Engineer: How does a nanobody grip a surface where greasy side chains and exposed backbone lie among charged arginines? That is the problem posed by this site on the BrnT family toxin from Jiella avicenniae.

The target sequence is: MRFEWDDAKASGNFEKHGVAFVDAAQIFAGPILRVRDERNAYGEERFRAVGSVRGLVLVVIFTRRVEAIRIISAWKAGRNDRRRYDQILADRIDR

The starting nanobody is: EVQLVESGGGLVQAGGSLRLSCVASGIDIGDNSLAWYRQPPGNERDWVATIVDDFTRYADSVKGRFTVSRDNAKNTLYLQMNSLEPEDTATYYCWDNWDFIWGQGTLVTVSS

Here is the predicted structure of the unmutated complex.
Amino acid sequence: MRFEWDDAKASGNFEKHGVAFVDAAQIFAGPILRVRDERNAYGEERFRAVGSVRGLVLVVIFTRRVEAIRIISAWKAGRNDRRRYDQILADRIDR
Amino acid sequence: EVQLVESGGGLVQAGGSLRLSCVASGIDIGDNSLAWYRQPPGNERDWVATIVDDFTRYADSVKGRFTVSRDNAKNTLYLQMNSLEPEDTATYYCWDNWDFIWGQGTLVTVSS
């Protein structure tokens, strides 16, 4: 399994949100909260992941390809997503 | 239903080697992010190693001595532990980062 993305979208995402897709990909090496993204389904399922890289909680929109995770967008998680993520991890990993 | 079952723990002398296995069911380990954790007696669980795609990551305390790998055909995650030290004594757990599932653990005891 590899990570892939469109370079122009990665640059635009960085300008808009301050998050590089190479950093967004790192959240997949740790615990993630993932759900199907109900917005904008166009023949490919999109998923929303909340995860952490170097202490920063991110939201990453991605789709699955046969041998790849394709990153579509990424941004810093808001306070509610951060709190929920931290609480779930404390309950699941510390037990 | 998703299950992770560890095996391969036991008693080993310091300097020795041991290979742990984690057999998964209900998921495809090739499409997941899997990790090993360990819980030393009387302590909290500590992260050991993670594998996702071609990426592997290791805690500083095991880097160079432990290797995480997988066999997708057997749906099995491995932890090869070399140059074992008494401080490696712990119950070792398999963990699924994306489904939040723990295995039941396998005990490794390293004697001096």

Analyst: It has to cover the nonpolar patches while giving the polar groups partners. All the structures and binding outcomes here are computed, not measured. Numbering runs sequentially along each chain, without an antibody scheme.

Engineer: The first step is R57N, in the binder's CDR2. What happens?

Analyst: The variant is predicted to bind much more weakly, with no reliable placement on the target. Arg57 only grazes target Gln26, so its contacts don't explain the loss. The starting sequence remains the working design.

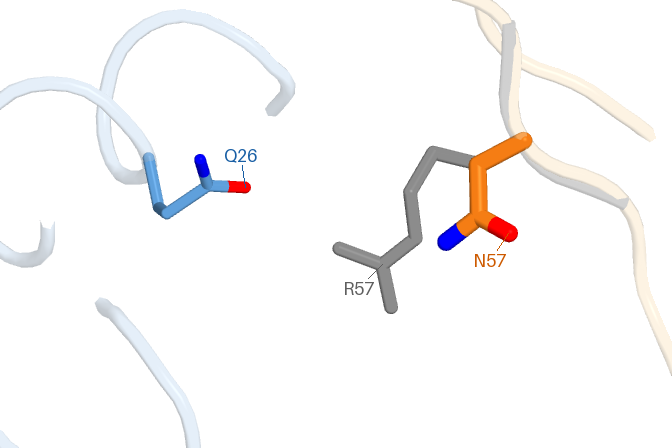
R57N laid onto the earlier pose near target Gln26, with the old side chain gray, the new one orange and target residues blue. These views use one predicted model apiece and draw its polar contacts as dashes; the discussion ignores those that don't recur across predictions.

Engineer: What about S33I, in CDR1?

Analyst: Predicted binding is far weaker, and the change is dropped. Ser33 hydrogen-bonds to the backbone of target Phe28. Isoleucine has no hydroxyl and takes more room, which may be why no convincing complex emerges.

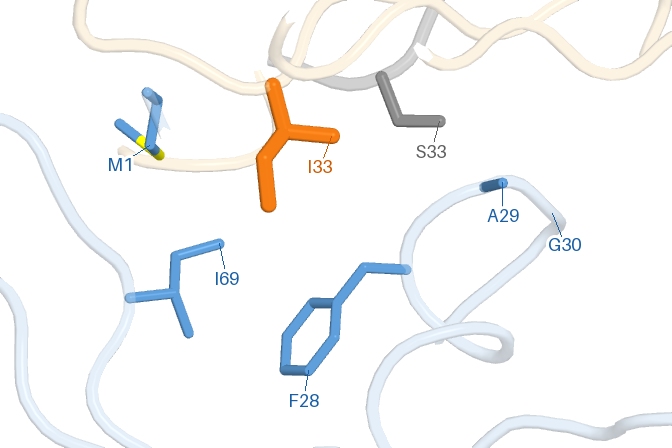
S33I with target Phe28, Ala29 and Gly30.

Engineer: And N97T, in CDR3?

Analyst: This is also predicted to bind much more weakly. Asn97 lies against Gly30 and Pro31 in a target loop and pairs backbone to backbone with Ile32. Threonine branches close to the main chain and might disturb that pairing, though the variant's position is too uncertain to tell. Asn97 stays.

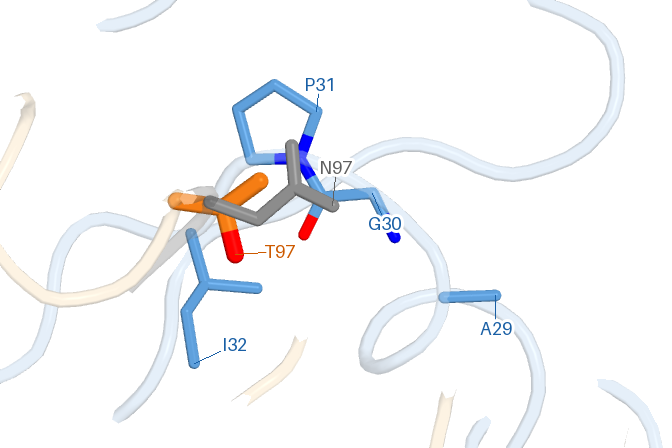
N97T laid onto the earlier pose beside target Gly30, Pro31 and Ile32.

Engineer: How does D53L fare, in CDR2?

Analyst: It is predicted to bind more tightly and becomes the working design. Asp53 touches target Met1 and hydrogen-bonds to the backbone of Met1 and Arg2. Leucine gives up those bonds but packs against Met1, Arg2 and Ile69, suggesting that this patch favors nonpolar cover over a carboxylate. Elsewhere, binder Phe100 loses contact with target Leu89.

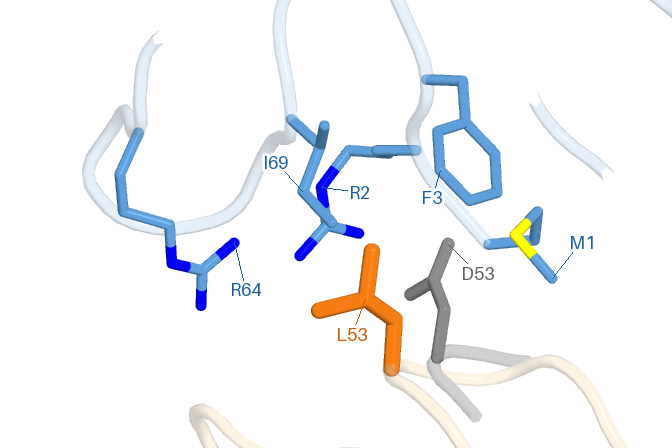
D53L among target Met1, Arg2, Phe3 and Ile69.

Engineer: What does F55P do in the same loop?

Analyst: The prediction is much weaker binding, without a dependable pose, so Phe55 stays. It rests on target Phe3 in the starting complex but has no consistent partner in the working design. Lost contacts are thus a poor explanation; proline may distort CDR2 by restricting its backbone.

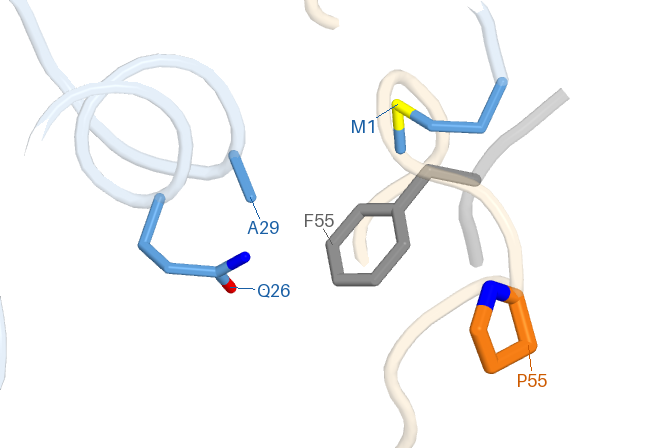
F55P laid onto the earlier pose near target Met1, Gln26 and Ala29.

Engineer: And its neighbor, with D54R?

Analyst: That variant is expected to bind far more weakly and is set aside. Asp54 forms a salt bridge with target Arg2. Reversing the charge would put two positive groups together, a plausible reason that it finds no settled position.

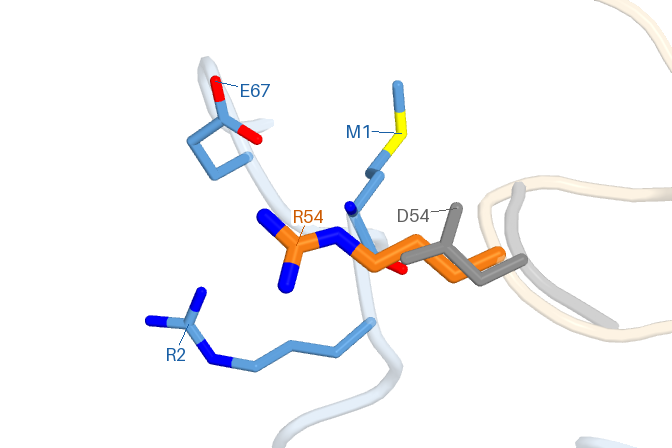
D54R with target Met1, Arg2 and Glu67.

Engineer: Back in CDR3, what comes of F100L?

Analyst: Predicted binding tightens, and Leu100 joins Leu53 in the working design. Phe100 spreads over target Pro31, Ile32 and Leu33, along with helix residues Ile88 and Arg92. Leucine packs only against Pro31, while its backbone hydrogen-bonds to Arg92. The smaller side chain may let the loop sit more comfortably, but the contacts alone don't establish that.

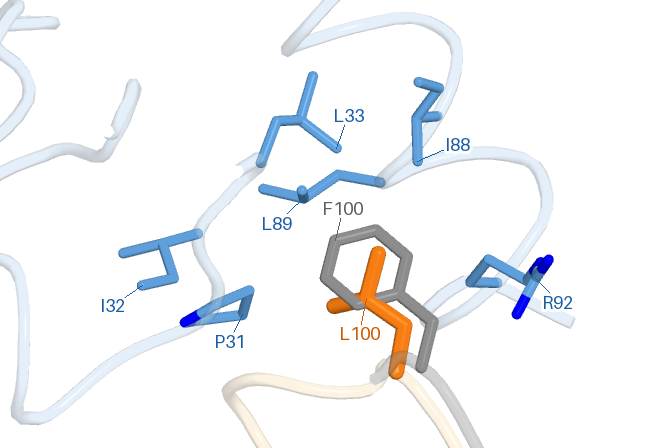
F100L with target Pro31, Ile32, Leu33, Ile88 and Arg92.

Engineer: What about G30T, in the binder's CDR1?

Analyst: Binding is predicted to stay about the same, so the glycine is kept. It just brushes target Met1, and threonine finds no lasting partner, although binder Asp31 gains packing against target Arg64. Position 30 appears peripheral.

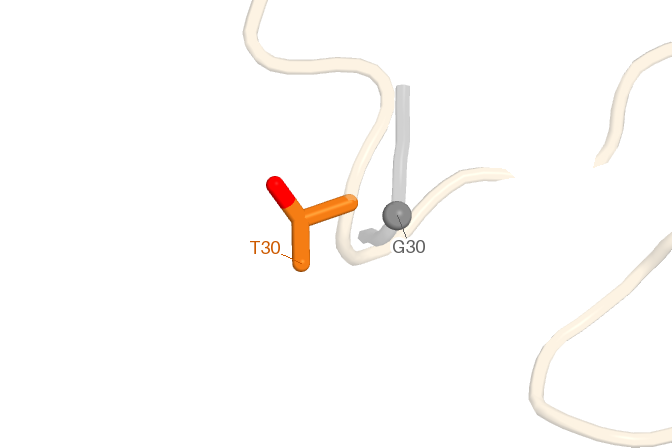
G30T, with no target residue close enough to be drawn.

Engineer: Next door, how does D31L do?

Analyst: It is predicted to bind much more weakly and isn't kept. Asp31 packs against target Met1 and forms a salt bridge with Arg64, on a strand. Leucine holds neither contact, which points to the charge pair as important.

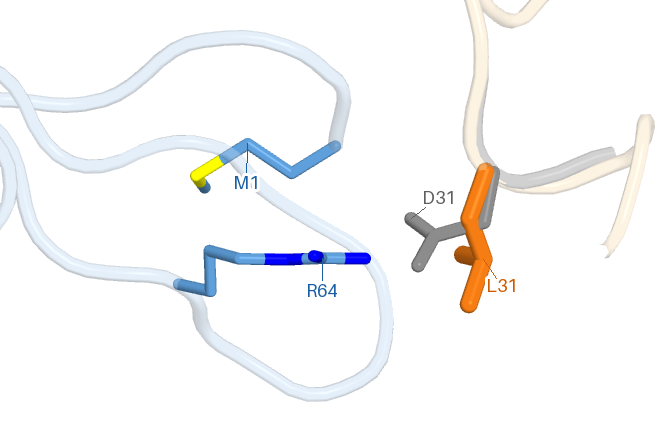
D31L near target Met1 and Arg64.

Engineer: And D31R?

Analyst: Again, the modelled binding is far weaker. Arginine keeps the contact with target Met1 and hydrogen-bonds to the backbone of Val66, but cannot replace the salt bridge to Arg64. Both substitutions remove the negative charge, the likely common cause, and Asp31 stays.

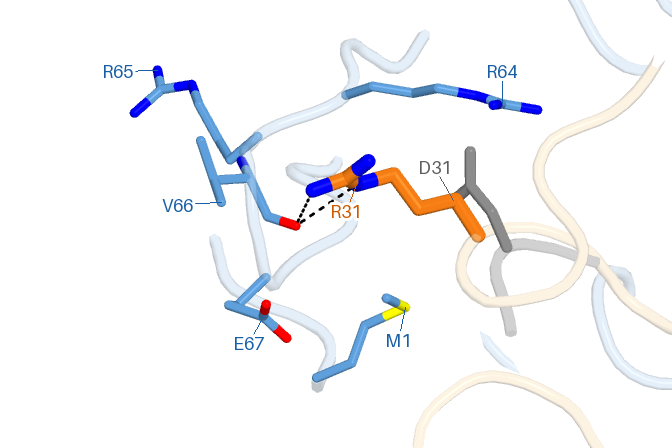
D31R with target Met1, Arg64 and Val66.

Engineer: What does N97Y give?

Analyst: Much weaker predicted binding, so it is discarded. In the working design, Asn97 hydrogen-bonds to the backbone of target Ala29, besides its contacts with Gly30, Pro31 and Ile32. Tyrosine yields no trustworthy complex; its ring probably cannot reproduce the small amide's fit.

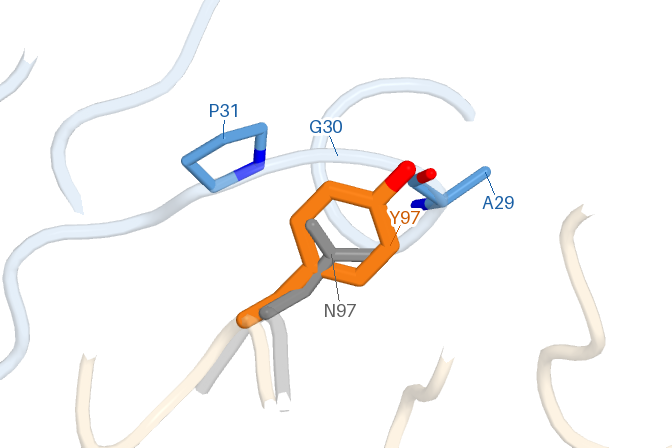
N97Y laid onto the earlier pose beside target Ala29, Gly30 and Pro31.

Engineer: How about S33R?

Analyst: The nanobody is predicted to bind far more weakly, with its placement unresolved. Arginine can donate hydrogen bonds, but is much longer than the serine that meets the backbone of target Phe28. Together with isoleucine, this suggests a need for a small polar group, and Ser33 remains.

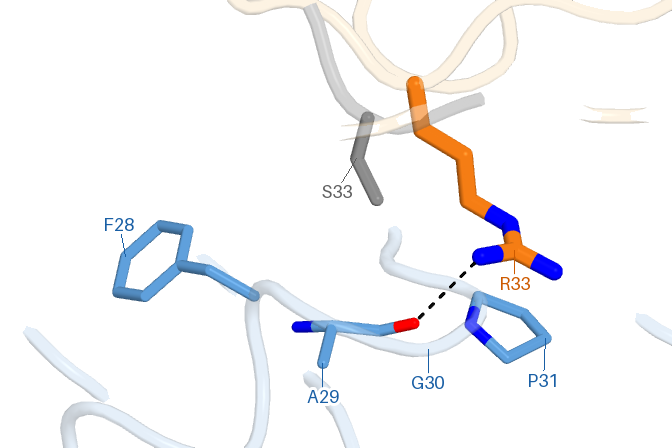
S33R with target Phe28, Ala29, Gly30 and Pro31.

Engineer: What happens with L53V?

Analyst: Predicted binding is essentially unchanged, and leucine is retained. Leu53 now packs against target Met1, Arg2, Phe3 and Ile69, whereas valine reaches only Met1, which binder Trp98 also picks up. Nonpolar character may matter more here than the extent of contact.

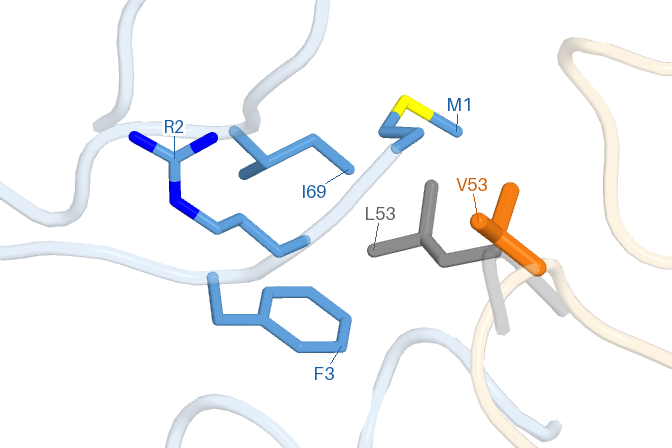
L53V with target Met1, Arg2, Phe3 and Ile69.

Engineer: And L100R?

Analyst: It is expected to bind much more weakly, so Leu100 stays. Leucine rests on target Pro31 with its backbone bonded to Arg92, while the variant has no credible pose. Arginine would bring a long, positive side chain to a largely nonpolar patch beside another arginine, probably a poor match.

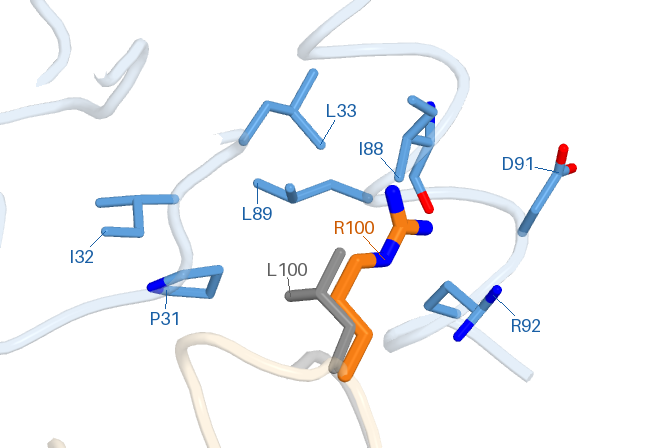
L100R laid onto the earlier pose near target Pro31, Leu33, Ile88 and Arg92.

Engineer: What is the result of N97E?

Analyst: Binding weakens greatly in the prediction, and the change is dropped. No reliable complex forms. Glutamate's side chain is longer than asparagine's and cannot donate a hydrogen bond to the backbone of target Ala29, which may account for it.

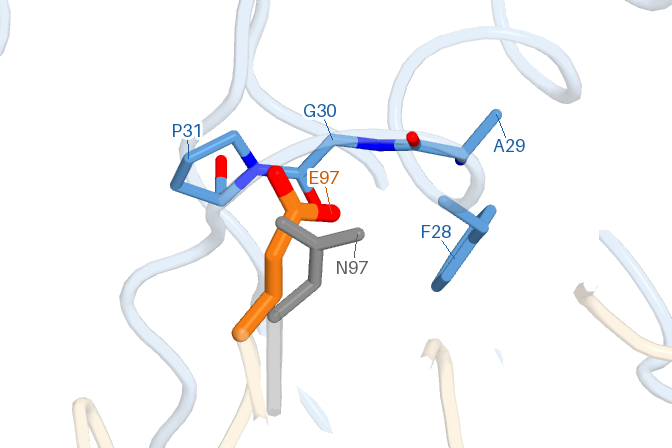
N97E laid onto the earlier pose beside target Ala29, Gly30 and Pro31.

Engineer: How does L53Y compare?

Analyst: With tyrosine, the nanobody is predicted to bind more tightly, and this becomes the working design. Tyr53 gives up leucine's contact with target Met1 but keeps Arg2, Phe3 and Ile69. It gains no new partner, so the contacts don't explain the improvement, though a flat ring may suit those side chains better.

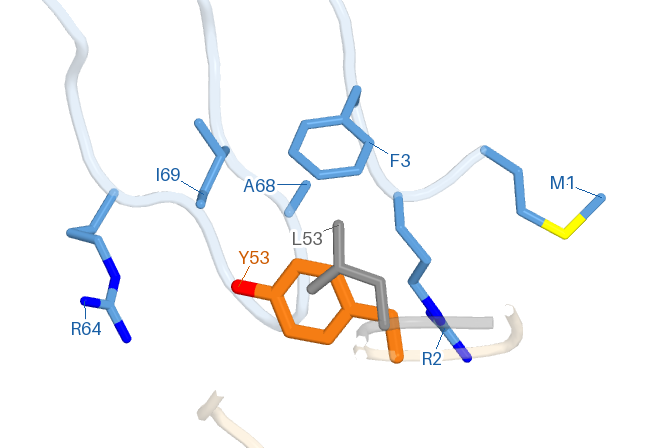
L53Y among target Met1, Arg2, Phe3 and Ile69.

Engineer: What does N97E do with Tyr53 in place?

Analyst: Once more it is predicted to bind far more weakly, with no dependable pose. Asn97 still makes the same contacts from target Ala29 to Ile32, and it stays. Threonine, tyrosine and glutamate all fall short, suggesting that both the size and the bonding pattern of asparagine matter.

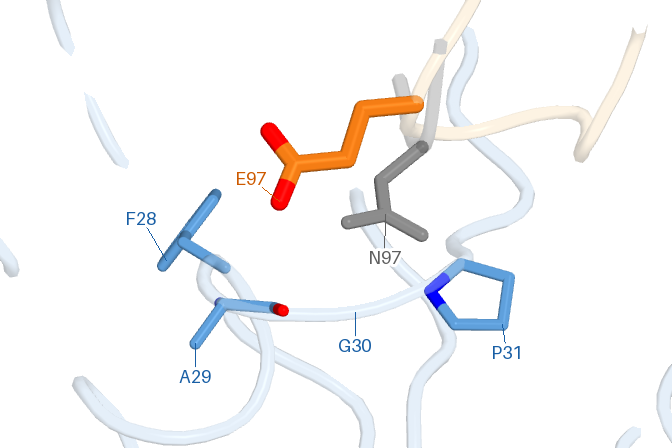
N97E with target Phe28, Ala29, Gly30 and Pro31.

Engineer: Which design is best overall?

Analyst: The one carrying D53Y and F100L. It is predicted to bind much more tightly than the starting nanobody, and its interface is modelled with confidence.

Its sequence is: EVQLVESGGGLVQAGGSLRLSCVASGIDIGDNSLAWYRQPPGNERDWVATIVYDFTRYADSVKGRFTVSRDNAKNTLYLQMNSLEPEDTATYYCWDNWDLIWGQGTLVTVSS

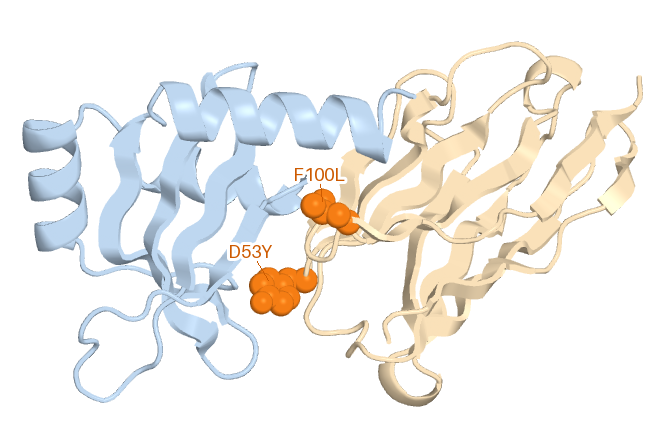
The whole final complex, with the target pale blue, the binder pale orange and the changed side chains, Tyr53 and Leu100, as orange spheres.

Engineer: So what does this target want from a binder?

Analyst: The predictions favor compact polar side chains against the exposed backbone from target Phe28 to Ile32, supplied by binder Ser33 and Asn97. They favor acidic partners for the target's arginines: Asp31 for Arg64 and Asp54 for Arg2. Binder Asp99 likewise pairs with target Arg34, though no step tests it.

For packing, they favor an uncharged side chain at binder position 53, with tyrosine the best of those tried against target Arg2, Phe3 and Ile69, and leucine over phenylalanine at 100, against Pro31. Also untested, binder Trp98 covers target Phe28, Ile32 and Ile69, Trp95 and Trp102 meet Ile93, and Val52 meets Ala29.

They argue against bulk at binder position 33, replacing Asn97, removing the negative charge at 31 or reversing it at 54, and putting arginine at 100. Proline at 55 and asparagine at 57 are disfavored too, even though those positions make little direct contact with the target.